# Editing a nanobody against the flagellar protein FlgN

The target is the flagellar protein FlgN from Cellvibrio.

Target sequence: MTGSGHISRAQQLVQVAARDIEQDCTDYQCLQGLMQSLYEQLLLRNCEQIELLNQQILVLIDFISTRATRRRKILAAFAIPAAAGNQGIINLLCTLPDSAQLLARWSQLEGFVSETKALNERNGKLLAMHNEIIQQILGGQQAEQVYSPQYY

Starting nanobody, numbered sequentially along the chain: QVQLVESGGGVVQPGRSLRLSCAASGSVSSILIMGWYRQAPGKQRELVASIIVYRDFTNYADSVKGRFTISRDNSKNTMYLQMNSLKPEDTAVYYCYALRKWDPSTSPPKPNSYWGQGTQVTVSS

Co-folded model of the target and the binder:
């Protein structure tokens, strides 16, 4: 009959982690769509539209980063080292009643993260190619080739 | 599948206002972003305003900031664009846009983006 009105601090933290996984799944799917839209605008070289999409992307990245920091703190509260990585969060989720569903959701999130990284790399390569072409037009020398980027 | 239907376009004099509506139907619970694009004759389609619906975060092109306001009604199935202080350069076809969750489990994969048919806005004296 224990504790029908009591949720331990430990169980509260695990439930926060579970809710964060759901929020991450939503944010990563939105981010994938924005990154695909960004790719299309990069091909068109529409600078104003690129900037608008980047503003939305940065908002989502900030939310995701905040939850990633919280997840690390929750794992640390359970004495799970950062080196445990994926297994640490898996072990934590196994303590909840819906563990099978939550673990499936975590696996799906891993897929979304991998796909988002691939999209980001594609967009970065396209942007870098445009920058290289511009540098070649300017004669290729420019102090920027010998520069330290931190100046500008 | 999501369907988007715009309404509210028309011909108005400079300085006047219009309110565009976009009714969304279908898998509306899966929509992540809604927004308005416009395309003037001879120009590329451009984003005017958008909202990340589950975070209530709005974004506006510089050319419309302070004059246009994007909003949703209480039902969350209809989005509006309030366009105040209209200028001749606002003349364009306005398109409702939605981005939905990508579901790789469907076969074939569903499109991420949906567009309405467009509604004409003409600002002239």
């Amino acid at each position: 009959m224990t504790g029908s009105g009591h949720i331990s601090r430990a169980q509260q933290l695990v439930q926060v982690a579970a809710r964060d996984i759901e929020q991450d799944c939503t944010d990563y799917q939105c981010l994938q769509g924005l990154m695909q839209s960004l790719y299309e605008q990069l091909l068109l070289r529409n600078c104003e539209q690129i900037e608008l999409l980047n503003q939305q992307i940065l908002v989502l990245i900030d939310f995701i980063s905040t939850r990633a920091t919280r997840r690390r703190k929750i794992l640390a509260a359970f004495a799970i080292p950062a080196a445990a990585g994926n297994q640490g969060i898996i072990n934590l989720l196994c303590t909840l009643p819906d563990s099978a569903q939550l673990l499936a959701r975590w696996s799906q999130l891993e897929g979304f993260v991998s796909e988002t990284k691939a999209l980001n790399e594609r967009n970065g390569k396209l942007l870098a190619m445009h920058n290289e072409i511009i540098q070649q037009i300017l004669g290729g020398q420019q102090a920027e080739q010998v520069y330290s980027p931190q100046y500008y | 599948q999501v369907q988007l239907v715009e309404s509210g376009g028309g011909v108005v004099q400079p300085g006047r206002s219009l309110r565009l509506s976009c009714a969304a139907s279908g898998s509306v619970s899966s929509i992540l972003i809604m927004g308005w694009y416009r395309q003037a004759p001879g120009k590329q389609r451009e984003l005017v305003a958008s909202i990340i619906v589950y975070r209530d975060f709005t974004n506006y092109a510089d050319s419309v900031k302070g004059r246009f306001t994007i909003s949703r009604d209480n039902s969350k199935n209809t989005m509006y664009l309030q366009m105040n202080s209209l200028k001749p350069e606002d003349t364009a076809v306005y398109y409702c846009y939605a981005l939905r969750k990508w579901d790789p489990s469907t076969s074939p994969p569903k499109p991420n983006s949906y567009w309405g048919q467009g509604t004409q806005v003409t600002v002239s004296s």

All structures and changes in binding described here are computed predictions, and none has been measured.

## 1. I33->L, I52->Q and N59->T

The first variant makes three edits to the binder: I33->L in CDR1, and I52->Q and N59->T in CDR2. In the starting design, I33 packs against target C30 and L34, and I52 against target L60. N59 rests on target L52 and hydrogen-bonds to its backbone.

The result is a large predicted loss, so the starting design remains the parent. The variant has no reliably placed complex. Disturbing two hydrophobic contacts and a hydrogen bond at once may be too much, but the effects cannot be separated.

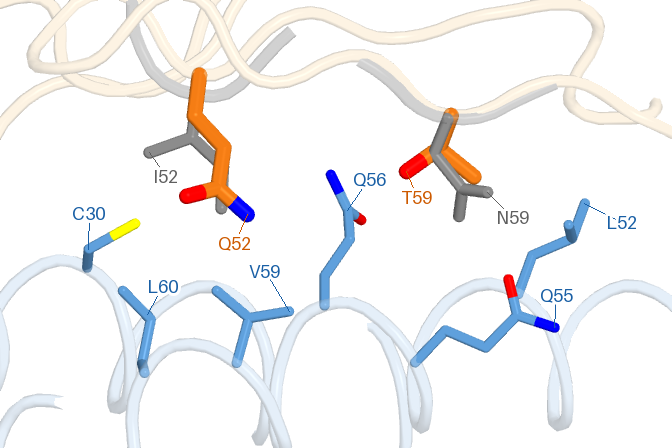
Binder edits N59->T and I52->Q are laid onto the parent's pose near target L52, Q56 and L60, with old side chains gray, new ones orange and target residues blue. The close-ups each come from a single predicted structure, whose polar contacts are dashed; the description keeps to bonds found in a majority of the models.

## 2. I52->F

The edit I52->F puts an aromatic ring in place of the branched side chain that meets target L60.

Predicted affinity is lower, and the parent is kept. F52 reaches target C30 and V59 as well as L60, but the binder shifts. Although new packing appears elsewhere, hydrogen bonds are lost from the binder's L47 backbone to target Q49 and from its R55 to target Q23. The ring probably needs more room than this site offers.

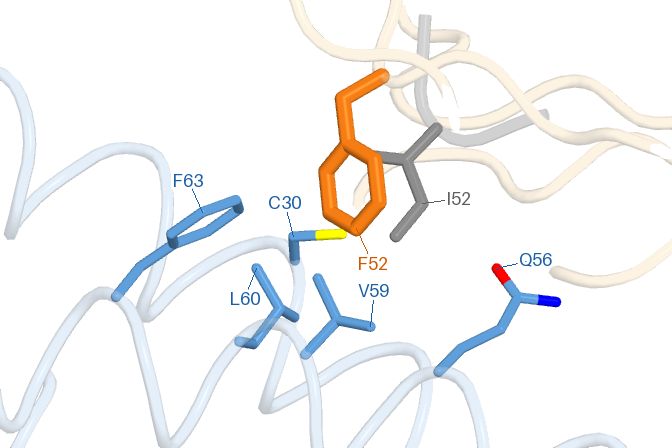
Binder edit I52->F is shown among target C30, V59 and L60.

## 3. R55->Y

Binder R55, in CDR2, forms a salt bridge with target D27, hydrogen-bonds to Q23 and lies against F63. It also sits near the like charge of target R67. The edit R55->Y makes it neutral and aromatic.

This brings a predicted gain, and the variant becomes the parent. Y55 hydrogen-bonds to both D27 and R67 of the target and packs against D27, L60 and F63. Its neighbour Y54 leaves target T26, D27 and C30 for Q23. Replacing a repulsion with a hydrogen bond while covering more hydrophobic surface seems to outweigh the lost salt bridge.

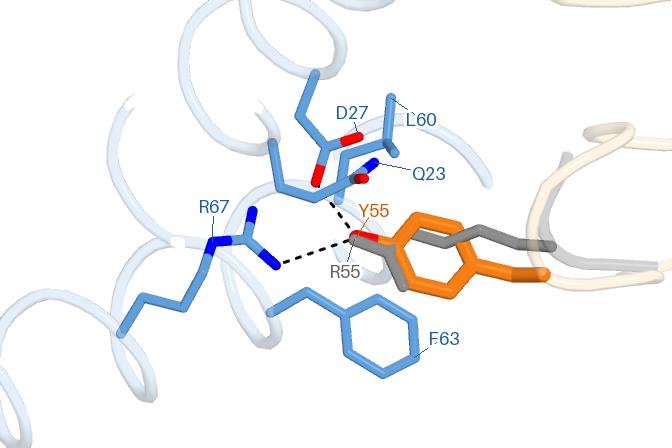
Binder edit R55->Y appears with target D27, L60, F63 and R67.

## 4. Y54->L

In the new parent, Y54 of CDR2 leans on target Q23. The edit Y54->L substitutes a smaller, purely aliphatic side chain.

Predicted affinity is much lower, so Y54 stays. L54 only grazes Q23, although binder Y55 gains a hydrogen bond to that residue and binder K101 packs against target Q29. The contacts do not explain so large a loss. One possibility is that leucine is poorly suited to these polar surroundings.

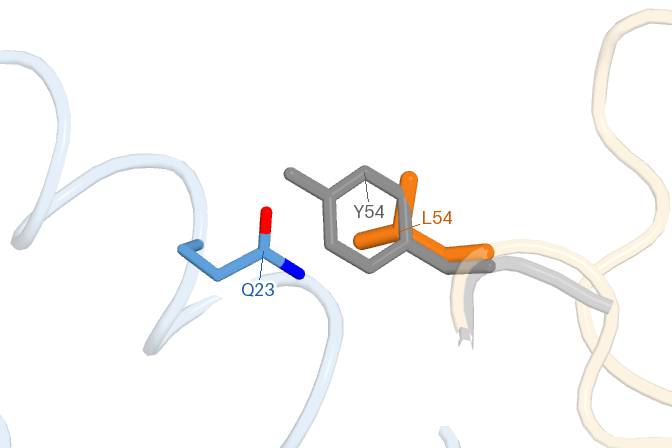
Binder edit Y54->L is shown beside target Q23.

## 5. Y54->F and Y55->I

This variant pairs Y54->F with Y55->I, removing both hydroxyl groups. The parent's Y54 touches target Q23, while Y55 links target D27 and R67 and covers L60 and F63.

A large predicted loss follows, and neither edit is kept. No dependable binding arrangement emerges. Isoleucine cannot make the side-chain hydrogen bonds of Y55, which is a plausible cause, but the edit at position 54 may also contribute.

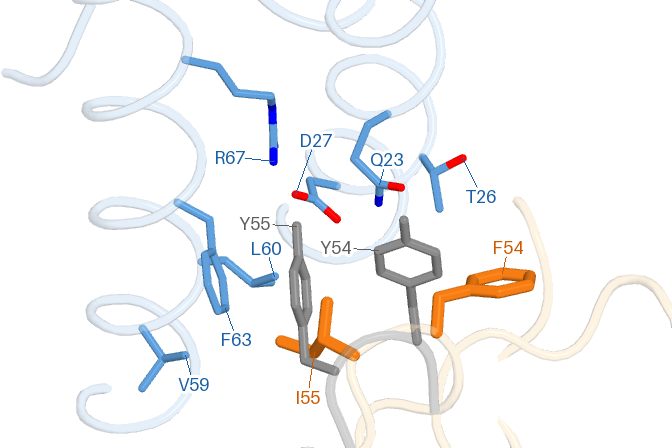
Binder edits Y55->I and Y54->F are drawn with target Q23, D27, F63 and R67.

## 6. Y55->K

The edit Y55->K restores a positive charge where the binder's tyrosine bonds to target D27 and R67 and packs against L60 and F63.

Predicted affinity is far lower than the parent's, and the edit is dropped. K55 forms a salt bridge with target D27 and still touches F63, but it loses L60 and lies close to R67. Binder N59 also loses its hydrogen bond to the target backbone. As with the original arginine, pairing with D27 appears to be poor compensation for nearby repulsion and reduced packing.

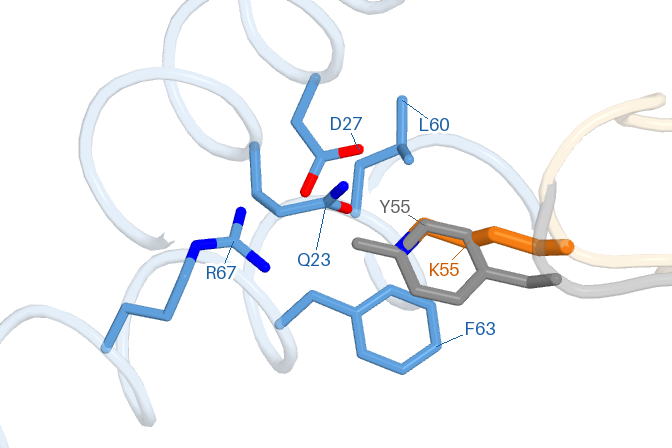
Target D27, L60, F63 and R67 surround binder edit Y55->K.

## 7. Y55->S

With Y55->S, the binder keeps a hydroxyl group but gives up the ring that lies against target D27, L60 and F63.

The predicted loss is large, and the parent retains Y55. The variant cannot be placed on the target with confidence. Serine is probably too short to link target D27 and R67 or cover the adjoining hydrophobic surface, so removing the positive charge is unlikely to be tyrosine's only merit.

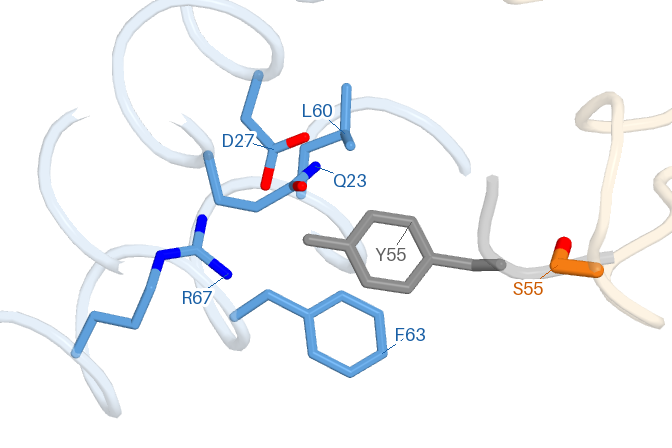
Binder edit Y55->S is overlaid on the parent's pose near target D27, L60, F63 and R67.

## 8. L32->N

Binder L32, in CDR1, packs against target Q29 and C30. The edit L32->N introduces a polar amide of roughly similar shape.

Predicted affinity is much lower, and leucine stays. N32 keeps the contact with C30 but loses Q29. Farther away, binder Q44 and N59 stop packing against target L44 and L52, respectively. Leucine's nonpolar surface may help seat the whole binder, whereas an amide is costly to bury without a hydrogen-bond partner.

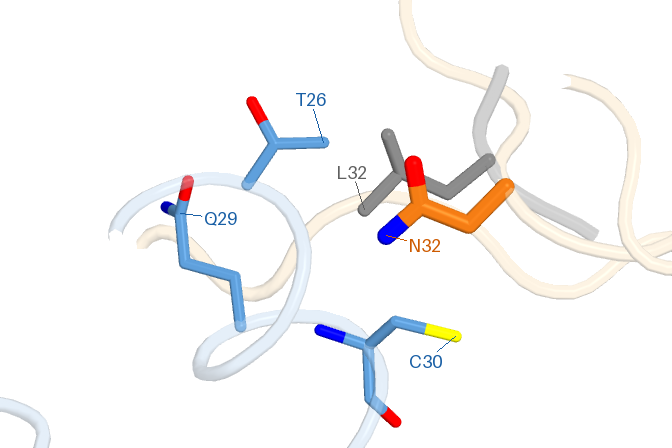
Binder edit L32->N is shown with target T26, Q29 and C30.

## 9. Y54->N

The edit Y54->N places a small polar residue where the binder's ring meets target Q23.

Predicted affinity is essentially unchanged, and the parent is not replaced. N54 makes only glancing contact with target Q23, T26 and D27, and binder P111 now packs against target Q29. The ring therefore seems dispensable. Given the result for leucine, polarity may matter more here than size.

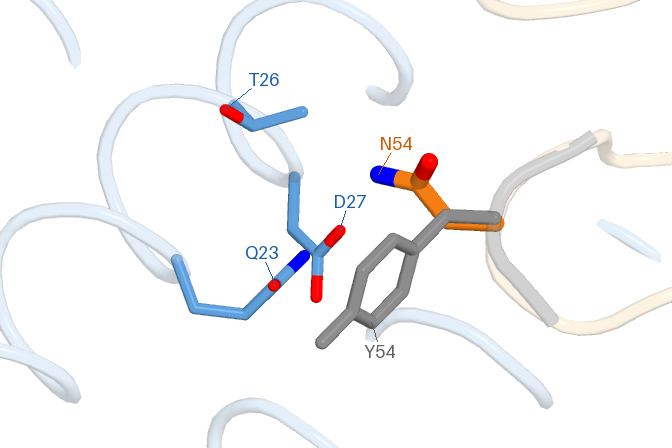
Binder edit Y54->N appears beside target Q23, T26 and D27.

## 10. Y54->R and K101->R

Here Y54->R is combined with K101->R in CDR3. In the parent, Y54 rests on target Q23, and K101 just brushes target T26 and Q29.

There is no clear predicted gain or loss, so the parent stands. R54 lightly touches target Q23, T26 and D27, while R101 packs against Q29. This fits a tolerance for polar residues at binder position 54, although the two edits could be offsetting each other.

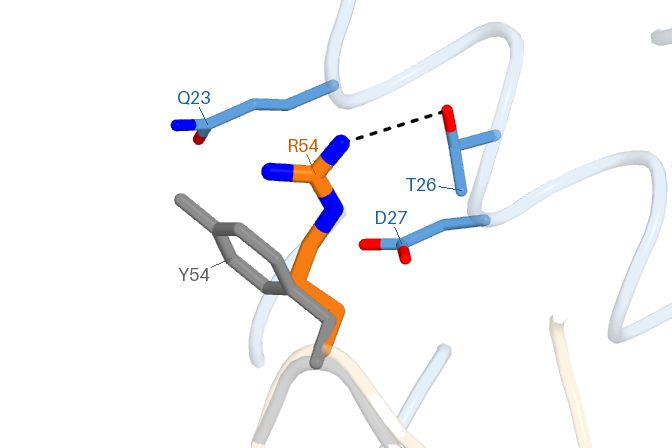
Binder edit Y54->R is drawn with target Q23, T26 and D27.

## 11. L32->Q

The edit L32->Q replaces the binder leucine that contacts target Q29 and C30 with a longer, flexible amide.

The variant shows a large predicted loss and is set aside. The glutamine keeps only target C30, and the binder moves. Its L99 and W102 find new packing, but its Q44 leaves target L44 and its N59 loses both contacts with target L52. Two different amides have now given the same outcome, which suggests that binder position 32 needs a hydrophobic side chain.

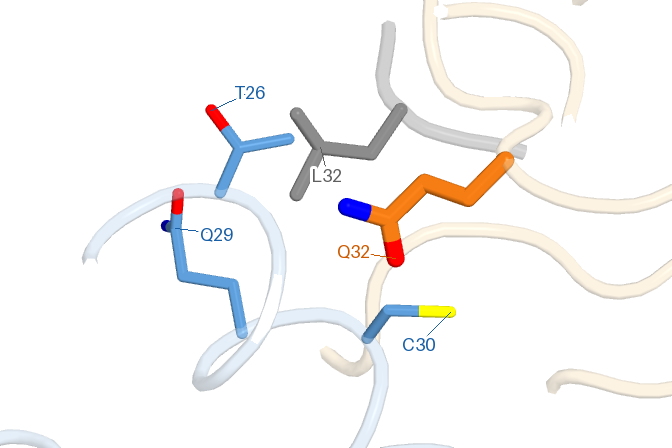
Target T26, Q29 and C30 are shown around binder edit L32->Q.

## 12. I33->D, S50->L and Y55->T

This variant combines I33->D, S50->L and Y55->T. The parent's I33 packs against target C30 and L34, its S50 in CDR2 hydrogen-bonds to target Q56, and its Y55 engages target D27, L60, F63 and R67.

Predicted affinity is far lower, and all three edits are discarded. There is no trustworthy pose to inspect. Each edit has a possible cost: aspartate brings charge to a nonpolar patch, leucine cannot replace serine's hydrogen bond, and threonine lacks tyrosine's reach. Their shares of the loss are unknown.

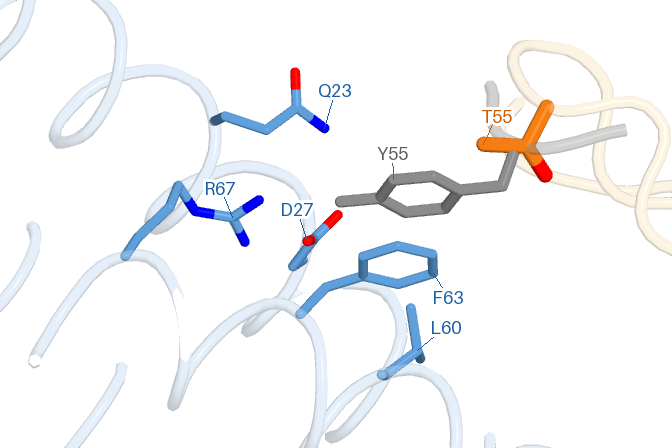
Binder edit Y55->T is superimposed on the parent's pose with target D27, L60, F63 and R67.

## 13. I33->T and P111->V

The edits are I33->T and P111->V. Binder I33 lies against target C30 and L34, whereas P111, in CDR3, has no consistent contact with the target.

Together they give a predicted gain, and this variant becomes the parent. T33 only skims target C30, and V111 is at the edge of contact with target Q32 and G33. Binder Y54 moves from target Q23 back to T26 and C30 and regains its hydrogen bond to D27. The new side chains' own contacts do not explain the gain. A smaller residue at 33 or the removal of proline may let the loops settle differently, but neither edit is tested alone.

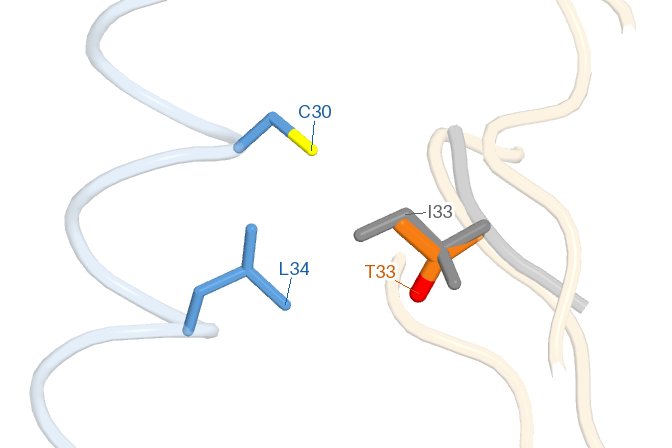
Binder edit I33->T is shown next to target C30 and L34.

## 14. F57->Y, K101->R and S113->H

This variant makes F57->Y in CDR2, with K101->R and S113->H in CDR3. The parent's F57 packs against target Q56 and V59. Its K101 hydrogen-bonds to target T26 and touches Q29, while its S113 has no lasting target contact.

Predicted affinity is higher, and all three edits pass into the parent. Y57 keeps the same partners. R101 retains the bond to T26 but sits near the like charge of target R105. H113 packs against target G33 and hydrogen-bonds to Q36. Elsewhere, binder L99 gains target C30 and Y54 returns to target Q23. Histidine's reach over the small glycine is an attractive explanation, though no variant isolates it.

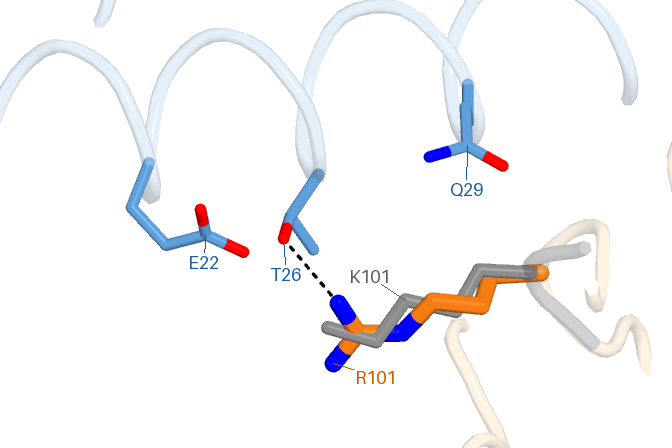
Binder edit K101->R appears with target E22, T26 and Q29.

## 15. W102->I and H113->Y

Both W102->I and H113->Y lie in CDR3. Binder W102 makes a backbone hydrogen bond to target Q29 and packs against target F112, while H113 contacts target G33 and Q36.

The outcome is a large predicted loss, and the parent is kept. No well-defined complex is found. Isoleucine may fail to replace tryptophan's broad surface, or tyrosine may crowd the target helix near G33, and both could be true.

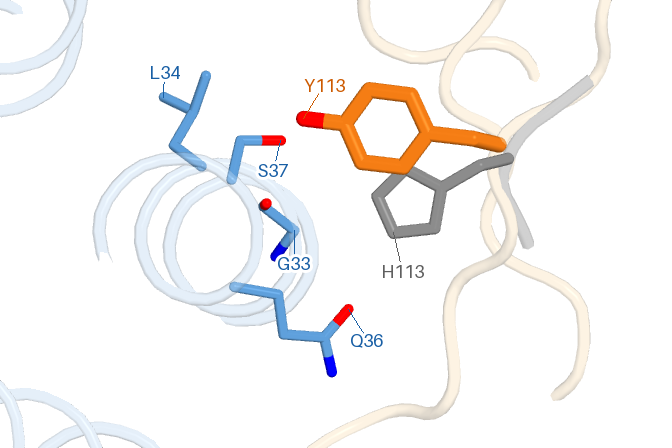
Binder edit H113->Y is laid onto the parent's pose near target G33, L34, Q36 and S37.

## The resulting design

The best design is variant 14, which carries I33->T, R55->Y, F57->Y, K101->R, P111->V and S113->H. Its predicted affinity is much higher than the starting design's, and its interface is modelled with confidence.

Final sequence: QVQLVESGGGVVQPGRSLRLSCAASGSVSSILTMGWYRQAPGKQRELVASIIVYYDYTNYADSVKGRFTISRDNSKNTMYLQMNSLKPEDTAVYYCYALRRWDPSTSPPKVNHYWGQGTQVTVSS

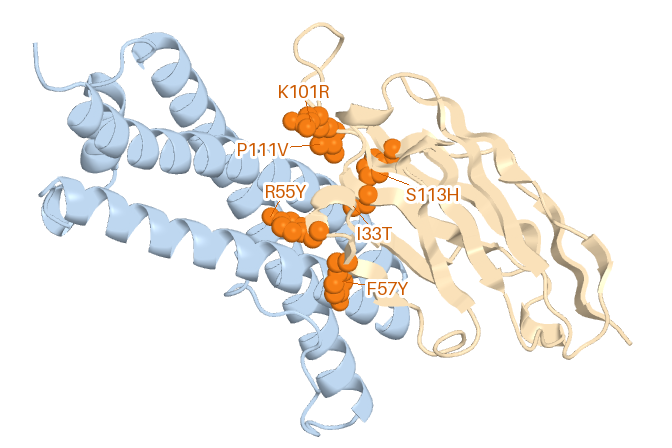
The whole final complex shows the target in pale blue and the binder in pale orange, with side chains that differ from the start as orange spheres.

## What FlgN wants from a binder

The predictions most clearly favor tyrosine at binder position 55, where one side chain can cover target L60 and F63 and hydrogen-bond to both D27 and R67. They also favor hydrophobic leucine at 32, against target Q29 and C30, and compact isoleucine at 52, against target Q56 and L60. Position 54 appears to accept varied side chains that carry a polar group.

The binder's supporting hydrogen bonds run from S50 to target Q56, from N59 to target Q55 and the L52 backbone, and from the L47 backbone to target Q49. An aromatic ring at 57 covers target V59. In CDR3, R101 reaches target T26, W102 meets target Q29 and F112, and H113 meets target G33 and Q36. The binder's T33, Y57, R101, V111 and H113 are favored only as parts of combinations.

The predictions argue against a positive charge or a very short side chain at binder position 55, amides at 32, a bulky ring at 52 and leucine at 54. They also disfavor extra packing that comes with shifting the binder and breaking its existing hydrogen bonds.